User: What surface does this 70-residue minibinder cover on its target, a cytosolic fatty-acid binding domain protein from Spirurina?

Target: MLIRFIIITIALNAFLDKVGVGSATPVTSTKTLPEEFLGTFKLERSENFDKYLEVKGYGLFMRQIIKMISVTKIFRKADSQKPNHYDMENLTSRKNTLFADWALGEEFVAEALDSVQHKITFDLKESGNVLTETHIKVDDPTDIETYQYSRDGDYLIMKTVYKGVPTNRYYKKQ

Starting binder: ESIFDKVADLLARMPASESTELLRRFLRFMYGDGDGDGDDNSNVDFDVVRRVNPDDPNDVTFYVIVTRRQ

Structure prediction before any mutation:
């Protein structure tokens, strides 16, 4: 089957390349992100992601579309070169984010992939082998979600639970 | 394979009555300010018209009219 798209634009100013930048304080963090979390990680597969999207309130069409979106996560030492500061990028088919110059345990504000402002904190669990990313929507502080990252071989595994529904997403190191 | 190639494959496999709404929701998701499902405060609208080539029922064209409000 041949499918063609013909676009008739009547006044569109498309905007791309959004950068979310948190406010940084001149506080030197003593926590160090383990080297195993640094790198480029490309989403390869997910578990229970459709059900997670359903409880998030997405309809059938949107769940199919969201599951098609590519995601690459990049964790690196901060371009600022501040000790124990890091940059994190989400590169997707739809939208990119950059969380610049953050430190473990220190909250910052940035625009997330849902195009709204979040208070964001990266931190380590007591074990030191689980990185958490906690998001609190600025305009709805009761909407809190924590993503948990761990390493297993070549994978960075992201786990989250929303309204009792868990999902795992597997990002392969590049 | 691009996200647009994947969407084209999906459109090819679904009923015609649903295909224009899927494409409209996809475009609102990709280029709108909302999450694409439910109330969307984007000032961009997408109108979609599906046409089949009268000489070839396997040749389908989607016309997309993009309108910016305000």
């Amino acid at each position: 089957m041949l499918i063609r798209f013909i676009i008739i634009t009547i006044a569109l100013n498309a905007f791309l390349d959004k950068v979310g930048v948190g406010s940084a304080t001149p506080v030197t963090s003593t926590k160090t992100l383990p080297e195993e979390f640094l790198g480029t990680f490309k989403l390869e597969r997910s578990e229970n992601f459709d059900k997670y999207l359903e409880v998030k309130g997405y309809g059938l069409f949107m769940r199919q579309i969201i599951k098609m979106i590519s995601v690459t996560k990049i964790f690196r030492k901060a371009d600022s070169q501040k000790p124990n500061h890091y940059d994190m990028e989400n590169l997707t088919s739809r939208k990119n984010t950059l969380f610049a110059d953050w430190a473990l345990g220190e909250e910052f504000v940035a625009e997330a992939l849902d195009s709204v402002q979040h208070k964001i904190t990266f931190d380590l669990k007591e074990s030191g082998n689980v990185l958490t990313e906690t998001h609190i929507k600025v305009d709805d502080p009761t909407d809190i979600e924590t993503y948990q990252y761990s390493r297993d071989g070549d994978y960075l595994i992201m786990k989250t639970v929303y309204k009792g529904v868990p999902t795992n997403r597997y990002y392969k190191k590049q | 394979e691009s996200i647009f190639d994947k969407v084209a494959d999906l459109l090819a496999r679904m009923p015609a009555s649903e295909s224009t709404e899927l494409l409209r929701r996809f475009l609102r998701f990709m280029y709108g300010d909302g999450d694409g499902d439910g109330d969307d405060n984007s000032n961009v609208d997408f109108d979609v018209v599906r046409r089949v080539n009268p000489d070839d029922p396997n040749d389908v064209t989607f016309y997309v009219i993009v309108t910016r409000r305000q």

Expert: It covers two neighboring patches. The binder's second strand pairs with the target's N-terminal strand, from L2 to I10. Its helices cover target F5 and a greasy helical face bearing F61, M62, I65 and M68, and reach target R94. Every structure and effect on binding here is computed, with no experiment behind it.

User: Take the start as the incumbent, the design to beat. Binder F26, in helix 2, rests on target I65, while binder R68 grazes target A11 and L12. What would you expect F26Y/R68H to do to binding?

Expert: Probably weaken it, by the prediction. The variant has no reliable pose. A hydroxyl may be unwelcome beside isoleucine, but neither swap is isolated.

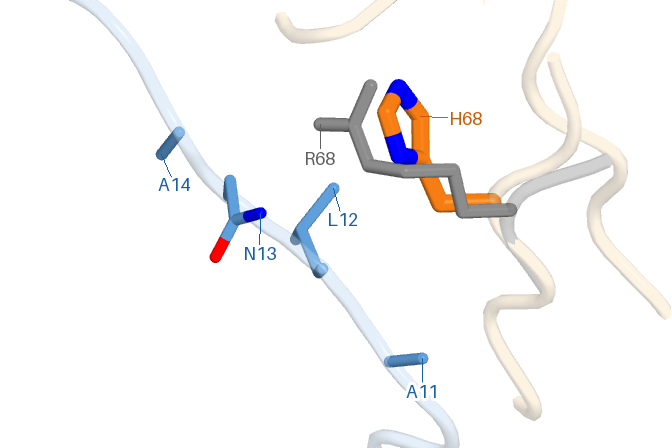
R68H laid onto the incumbent's pose near target A11, L12, N13 and A14, with the old side chain gray, the new one orange and target residues blue. Throughout, dashed lines are the polar contacts of just the one model drawn; the discussion ignores those that don't recur across predictions.

User: At those same positions, does F26D/R68M still hold on as well as the incumbent?

Expert: No, it is predicted to hold less well, and its placement is uncertain. Burying a charge against target I65 is plausibly costly, though losing binder R68 could matter in both variants.

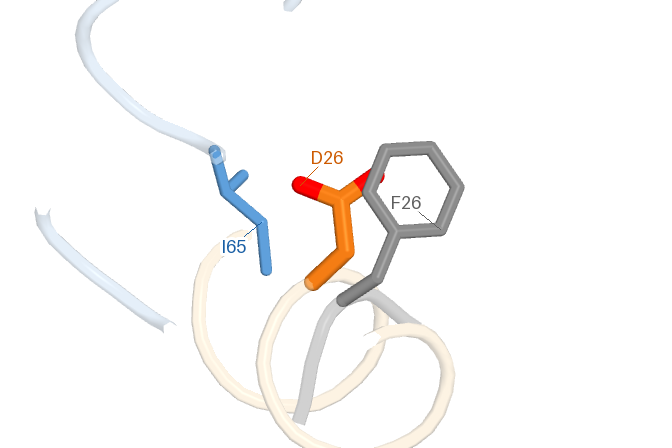
F26D laid onto the incumbent's pose beside target I65.

User: Binder L11, in helix 1, touches target F5, and binder D59, in strand 2, forms a salt bridge with target R4. Tighter or looser after L11V/D59T?

Expert: Looser, as modelled, with no trustworthy pose. Valine has less reach and threonine has no charge, so either swap could be responsible.

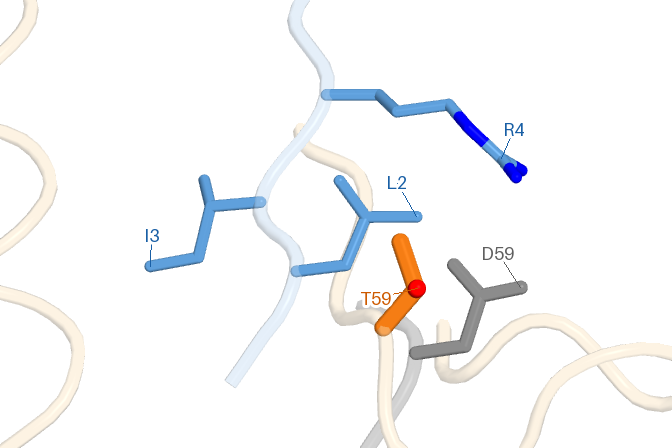
D59T overlaid on the incumbent's pose near target L2, I3 and R4.

User: Binder F29, in helix 2, nestles among target M62, I65, I66, I69 and R94. Your call on F29K: keep, cut or indifferent?

Expert: Cut; predicted binding worsens. No dependable pose emerges, but a mostly hydrophobic hollow bordered by arginine seems a poor home for a positive charge.

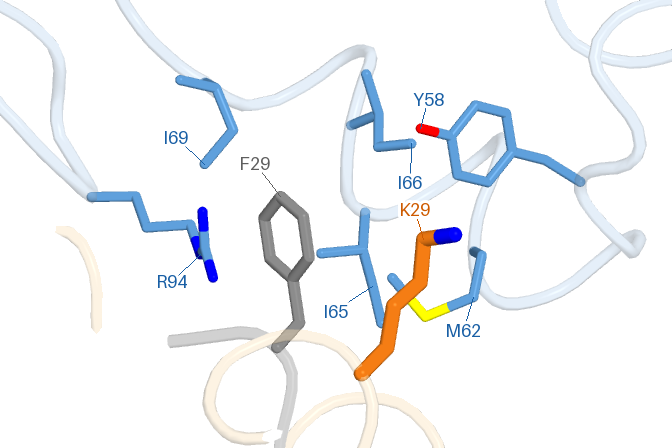
F29K overlaid on the incumbent's pose among target Y58, M62, I65, I66, I69 and R94.

User: Binder L23, also in helix 2, leans on target F5. Does L23I hold on more tightly?

Expert: Seemingly not; its computed grip loosens, and its contacts cannot be placed. Isoleucine is equally greasy but branches nearer the backbone, so shape or helix stability may be the issue.

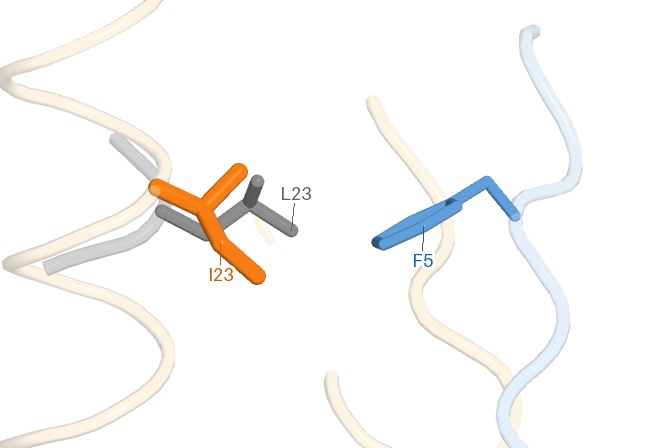
L23I laid onto the incumbent's pose beside target F5.

User: Binder M30, late in helix 2, lies against target R94. What's M30F likely to do?

Expert: Likely nothing to predicted binding, so the start remains the incumbent. The new residue touches target S93 and R94, and its backbone hydrogen-bonds to target K18. Extra contacts do not necessarily add up to a gain.

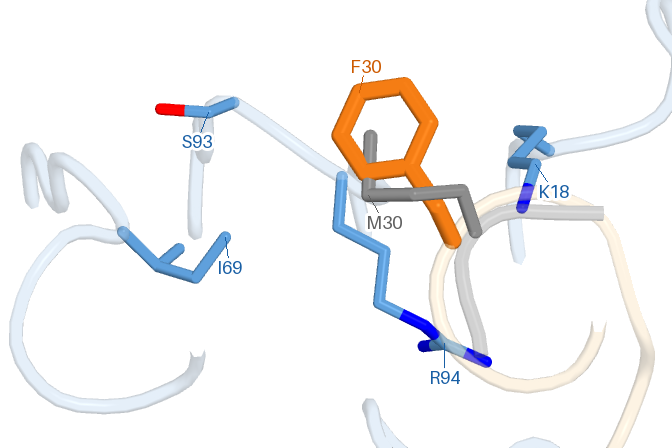
M30F with target K18, I69, S93 and R94.

User: Binder M14, in the loop between the helices, touches target F61. What would you expect from M14Y, if anything?

Expert: Probably much stronger binding; the predicted gain is large, and this becomes the incumbent. Tyrosine still meets target F61. Binder F4, L10 and L11 gain contacts with target F5, I65 and F61 respectively, while binder A12 and D35 leave target M1 and Y58. Pairing two aromatic rings may help seat helix 1.

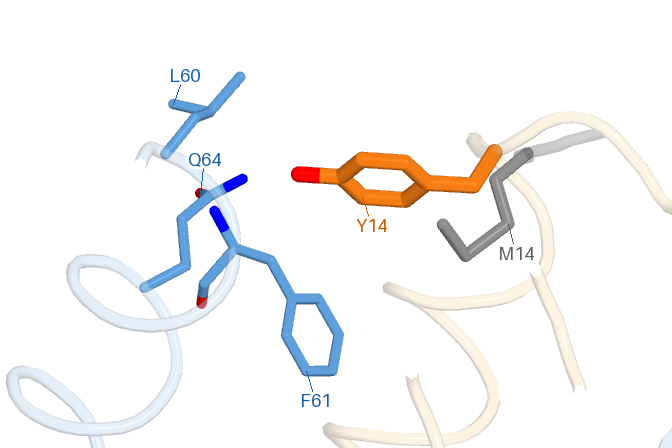
M14Y near target L60, F61 and Q64, with the old binder laid onto the new pose.

User: Binder A8, in helix 1, now sits against target I3 and F5. Does A8M hold on as well as before?

Expert: Yes, about as well in the model, though it isn't carried forward. Methionine finds no lasting contact, and binder L11 loses target F5 while binder V7 gains target I65. Those shifts may offset each other.

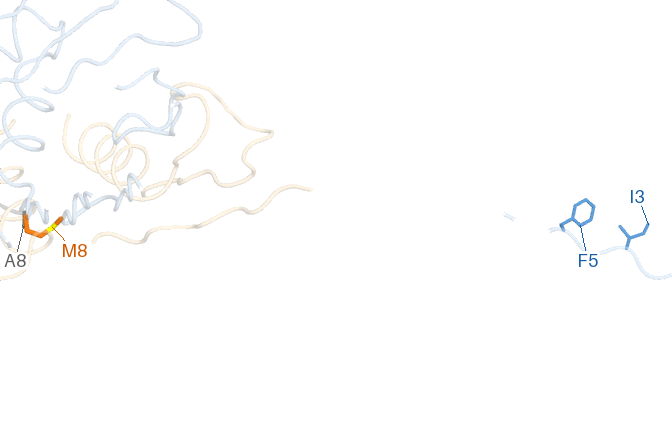
A8M with target I3 and F5.

User: Binder L10, on that helix, contacts target F61, Q64, I65 and M68. Tighter or looser after L10H?

Expert: Looser, the prediction says. Histidine keeps the other partners but loses target I65. Although binder V7 picks that residue up, a polar ring probably suits this oily face less than leucine does.

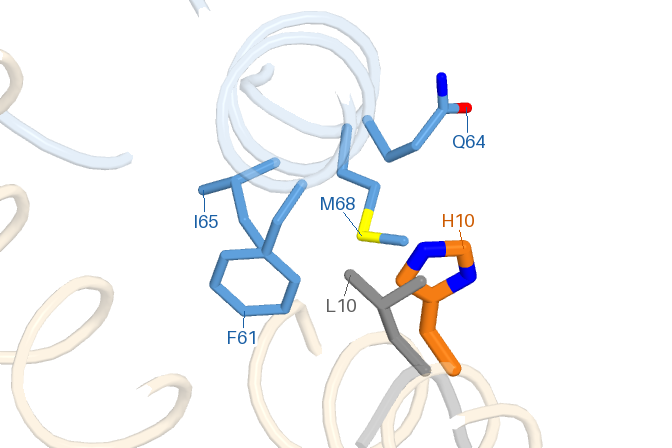
L10H with target F61, Q64, I65 and M68.

User: Binder A8 meets target I3 and F5, and binder A12, a turn along, just brushes target M1 and I3. Keep, cut or indifferent on A8V/A12Y?

Expert: Indifferent; computed binding is flat, and the incumbent stays. Neither new side chain settles on the target, and binder L11 again loses target F5. Added bulk here appears to buy nothing.

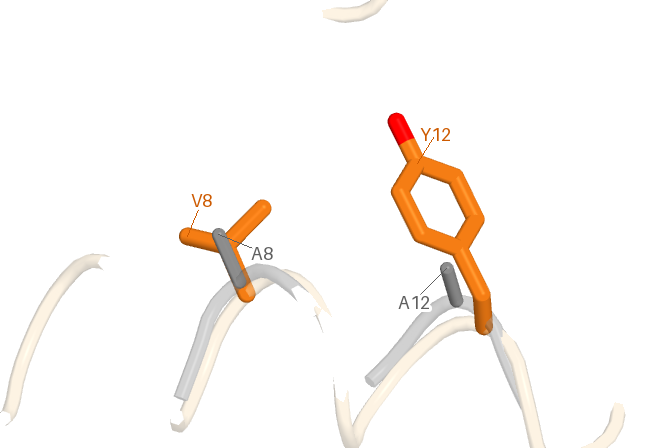
A8V/A12Y, with the old binder laid onto the new pose and no target residue close enough to draw.

User: Binder S19, in helix 2, has no stable target contact. Does S19Q hold on more tightly?

Expert: Seemingly yes; predicted binding improves, making it the incumbent. Glutamine only skims target M1 and I3, while binder A12 and V60 gain contact with target M1. A salt bridge from binder D33 to target K18 disappears. The longer side chain may help settle the target's N-terminus, though the direct evidence is thin.

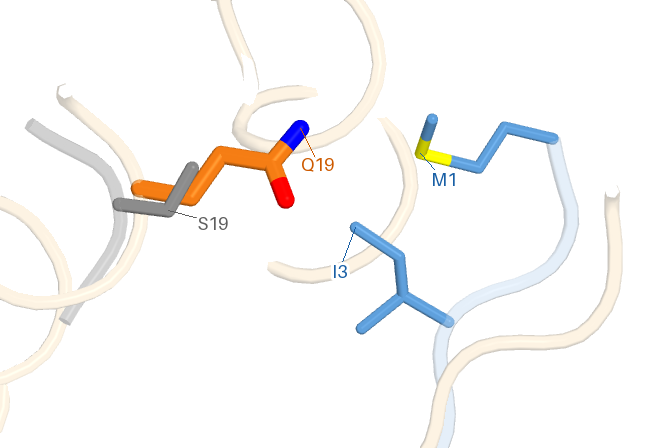
S19Q with target M1 and I3.

User: Binder D37, in a loop, touches target M62 and hydrogen-bonds to the backbone of target G59. Binder F46, in strand 1, has no regular partner on the target. What's D37K/F46V likely to do?

Expert: Likely enhance binding, as modelled, so both swaps join the incumbent. Lysine bonds to the backbone of target K56 and lies along target Y58, while valine stays out of contact. Binder G32 gains a hydrogen bond and binder D33 a salt bridge, both with target K95, and binder Y31 meets target T9. The loop may sit better, but neither swap can be credited alone.

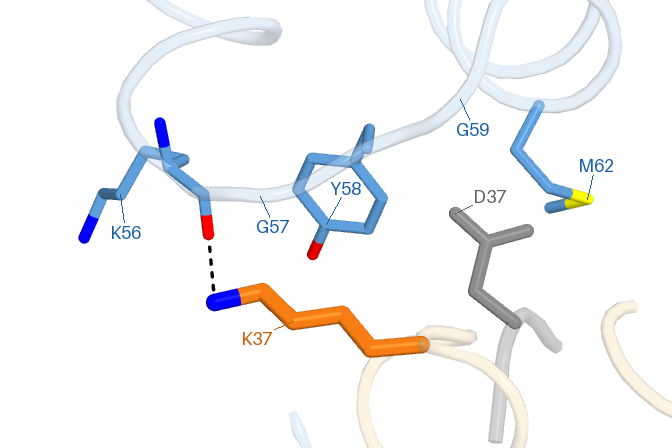
D37K with target K56, G57, Y58, G59 and M62.

User: Binder L22, in helix 2, presses on target F61. What would you expect L22I to do?

Expert: Probably weaken binding greatly, according to the prediction. Isoleucine still touches target F61, but binder L10 and L11 both lose that ring, and binder V7 loses target I65. Moving the branch point seems to disturb the whole hydrophobic cluster.

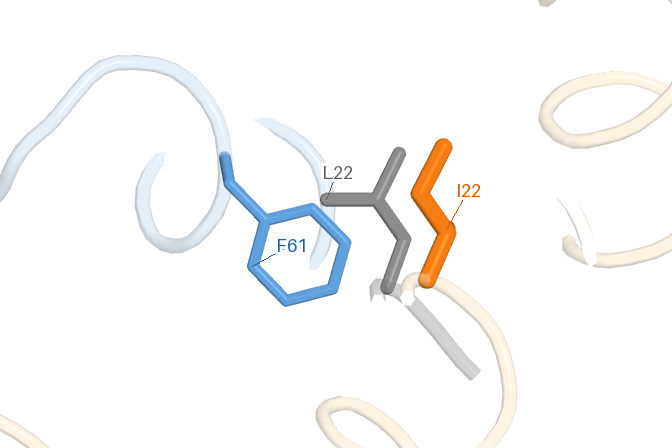
L22I with target F61.

User: Binder F4, in helix 1, spans target F5 and I7, and binder loop residue G36 lightly brushes target Y58 and M62. Does F4M/G36N still hold on as well?

Expert: No, it is expected to hold less well. Methionine keeps target F5 but loses I7, and asparagine only grazes target R94. Binder G32 loses its bond to target K95, and binder D35 comes near the like-charged target D114. Lost ring packing, a less flexible loop or both could explain it.

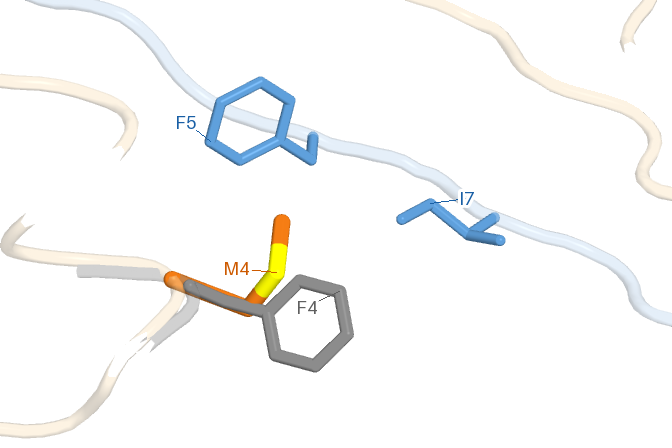
F4M with target F5 and I7.

User: Binder N58, just before strand 2, makes a backbone hydrogen bond with target L2. Tighter or looser after N58W?

Expert: Neither, really, in the model, so the incumbent stands. Tryptophan keeps that bond, which needs no particular side chain, and adds contact with target M1. Contacts lost elsewhere, with target K95 and L12, may cancel any benefit.

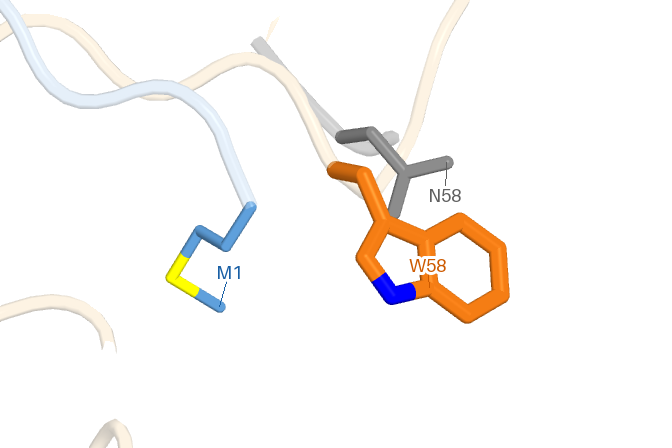
N58W with target M1.

User: Binder R69, in the tail, rests on target L12. Keep, cut or indifferent on R69M?

Expert: Indifferent; predicted binding is level, and arginine stays. Methionine touches target L12 too, suggesting that this contact doesn't need the charge.

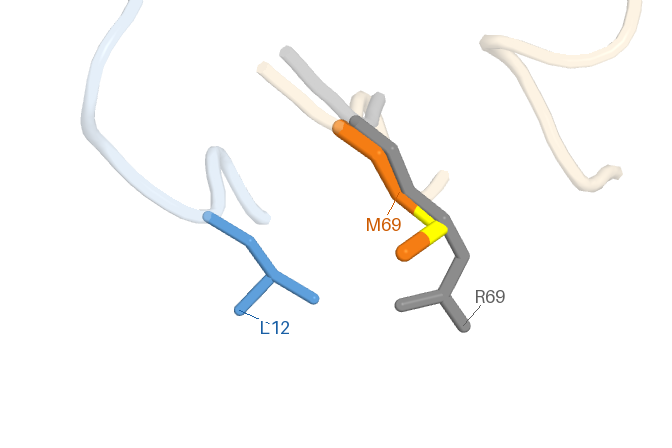
R69M with target L12.

User: Which design comes out best overall?

Expert: The one carrying M14Y/S19Q/D37K/F46V. It is predicted to bind far better than the start, with a confidently modelled interface.

Its sequence: ESIFDKVADLLARYPASEQTELLRRFLRFMYGDGDGKGDDNSNVDVDVVRRVNPDDPNDVTFYVIVTRRQ

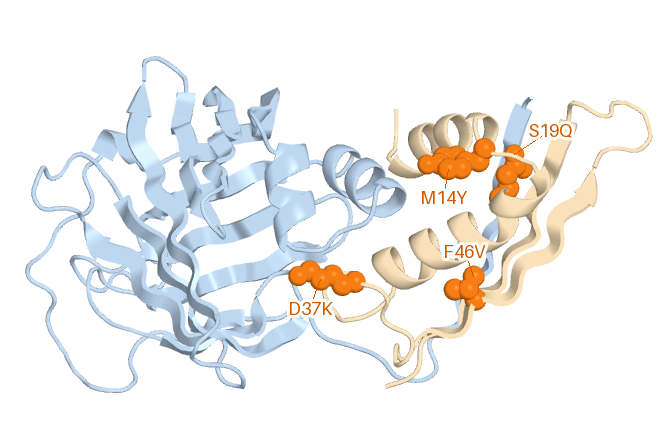
The whole final complex, with the target pale blue, the binder pale orange and side chains that differ from the start as orange spheres.

User: So what does this target want from a binder?

Expert: The predictions favor a paired strand alongside closely fitted hydrophobic helices. Binder V60, F62, V64, V66 and R68 supply backbone hydrogen bonds along the target's N-terminal stretch, with binder D59 opposite target R4.

Around target F61 and I65, they favor leucine at binder positions 10 and 22, phenylalanine at 29, and tyrosine at 14, which also hydrogen-bonds to target Q64 in the final model. Near the target's N-terminus, binder L23 and Q19 are preferred. Keeping binder F4, L11, F26, G36 and D59, and adopting K37 with V46, also looks favorable, though that evidence comes only from paired swaps.

They disfavor polar or charged replacements in the greasy patch, as at binder positions 10 and 29, and isoleucine for leucine at 23 or especially 22. Extra bulk at binder positions 8, 12, 30 and 58 is tolerated but brings no predicted gain.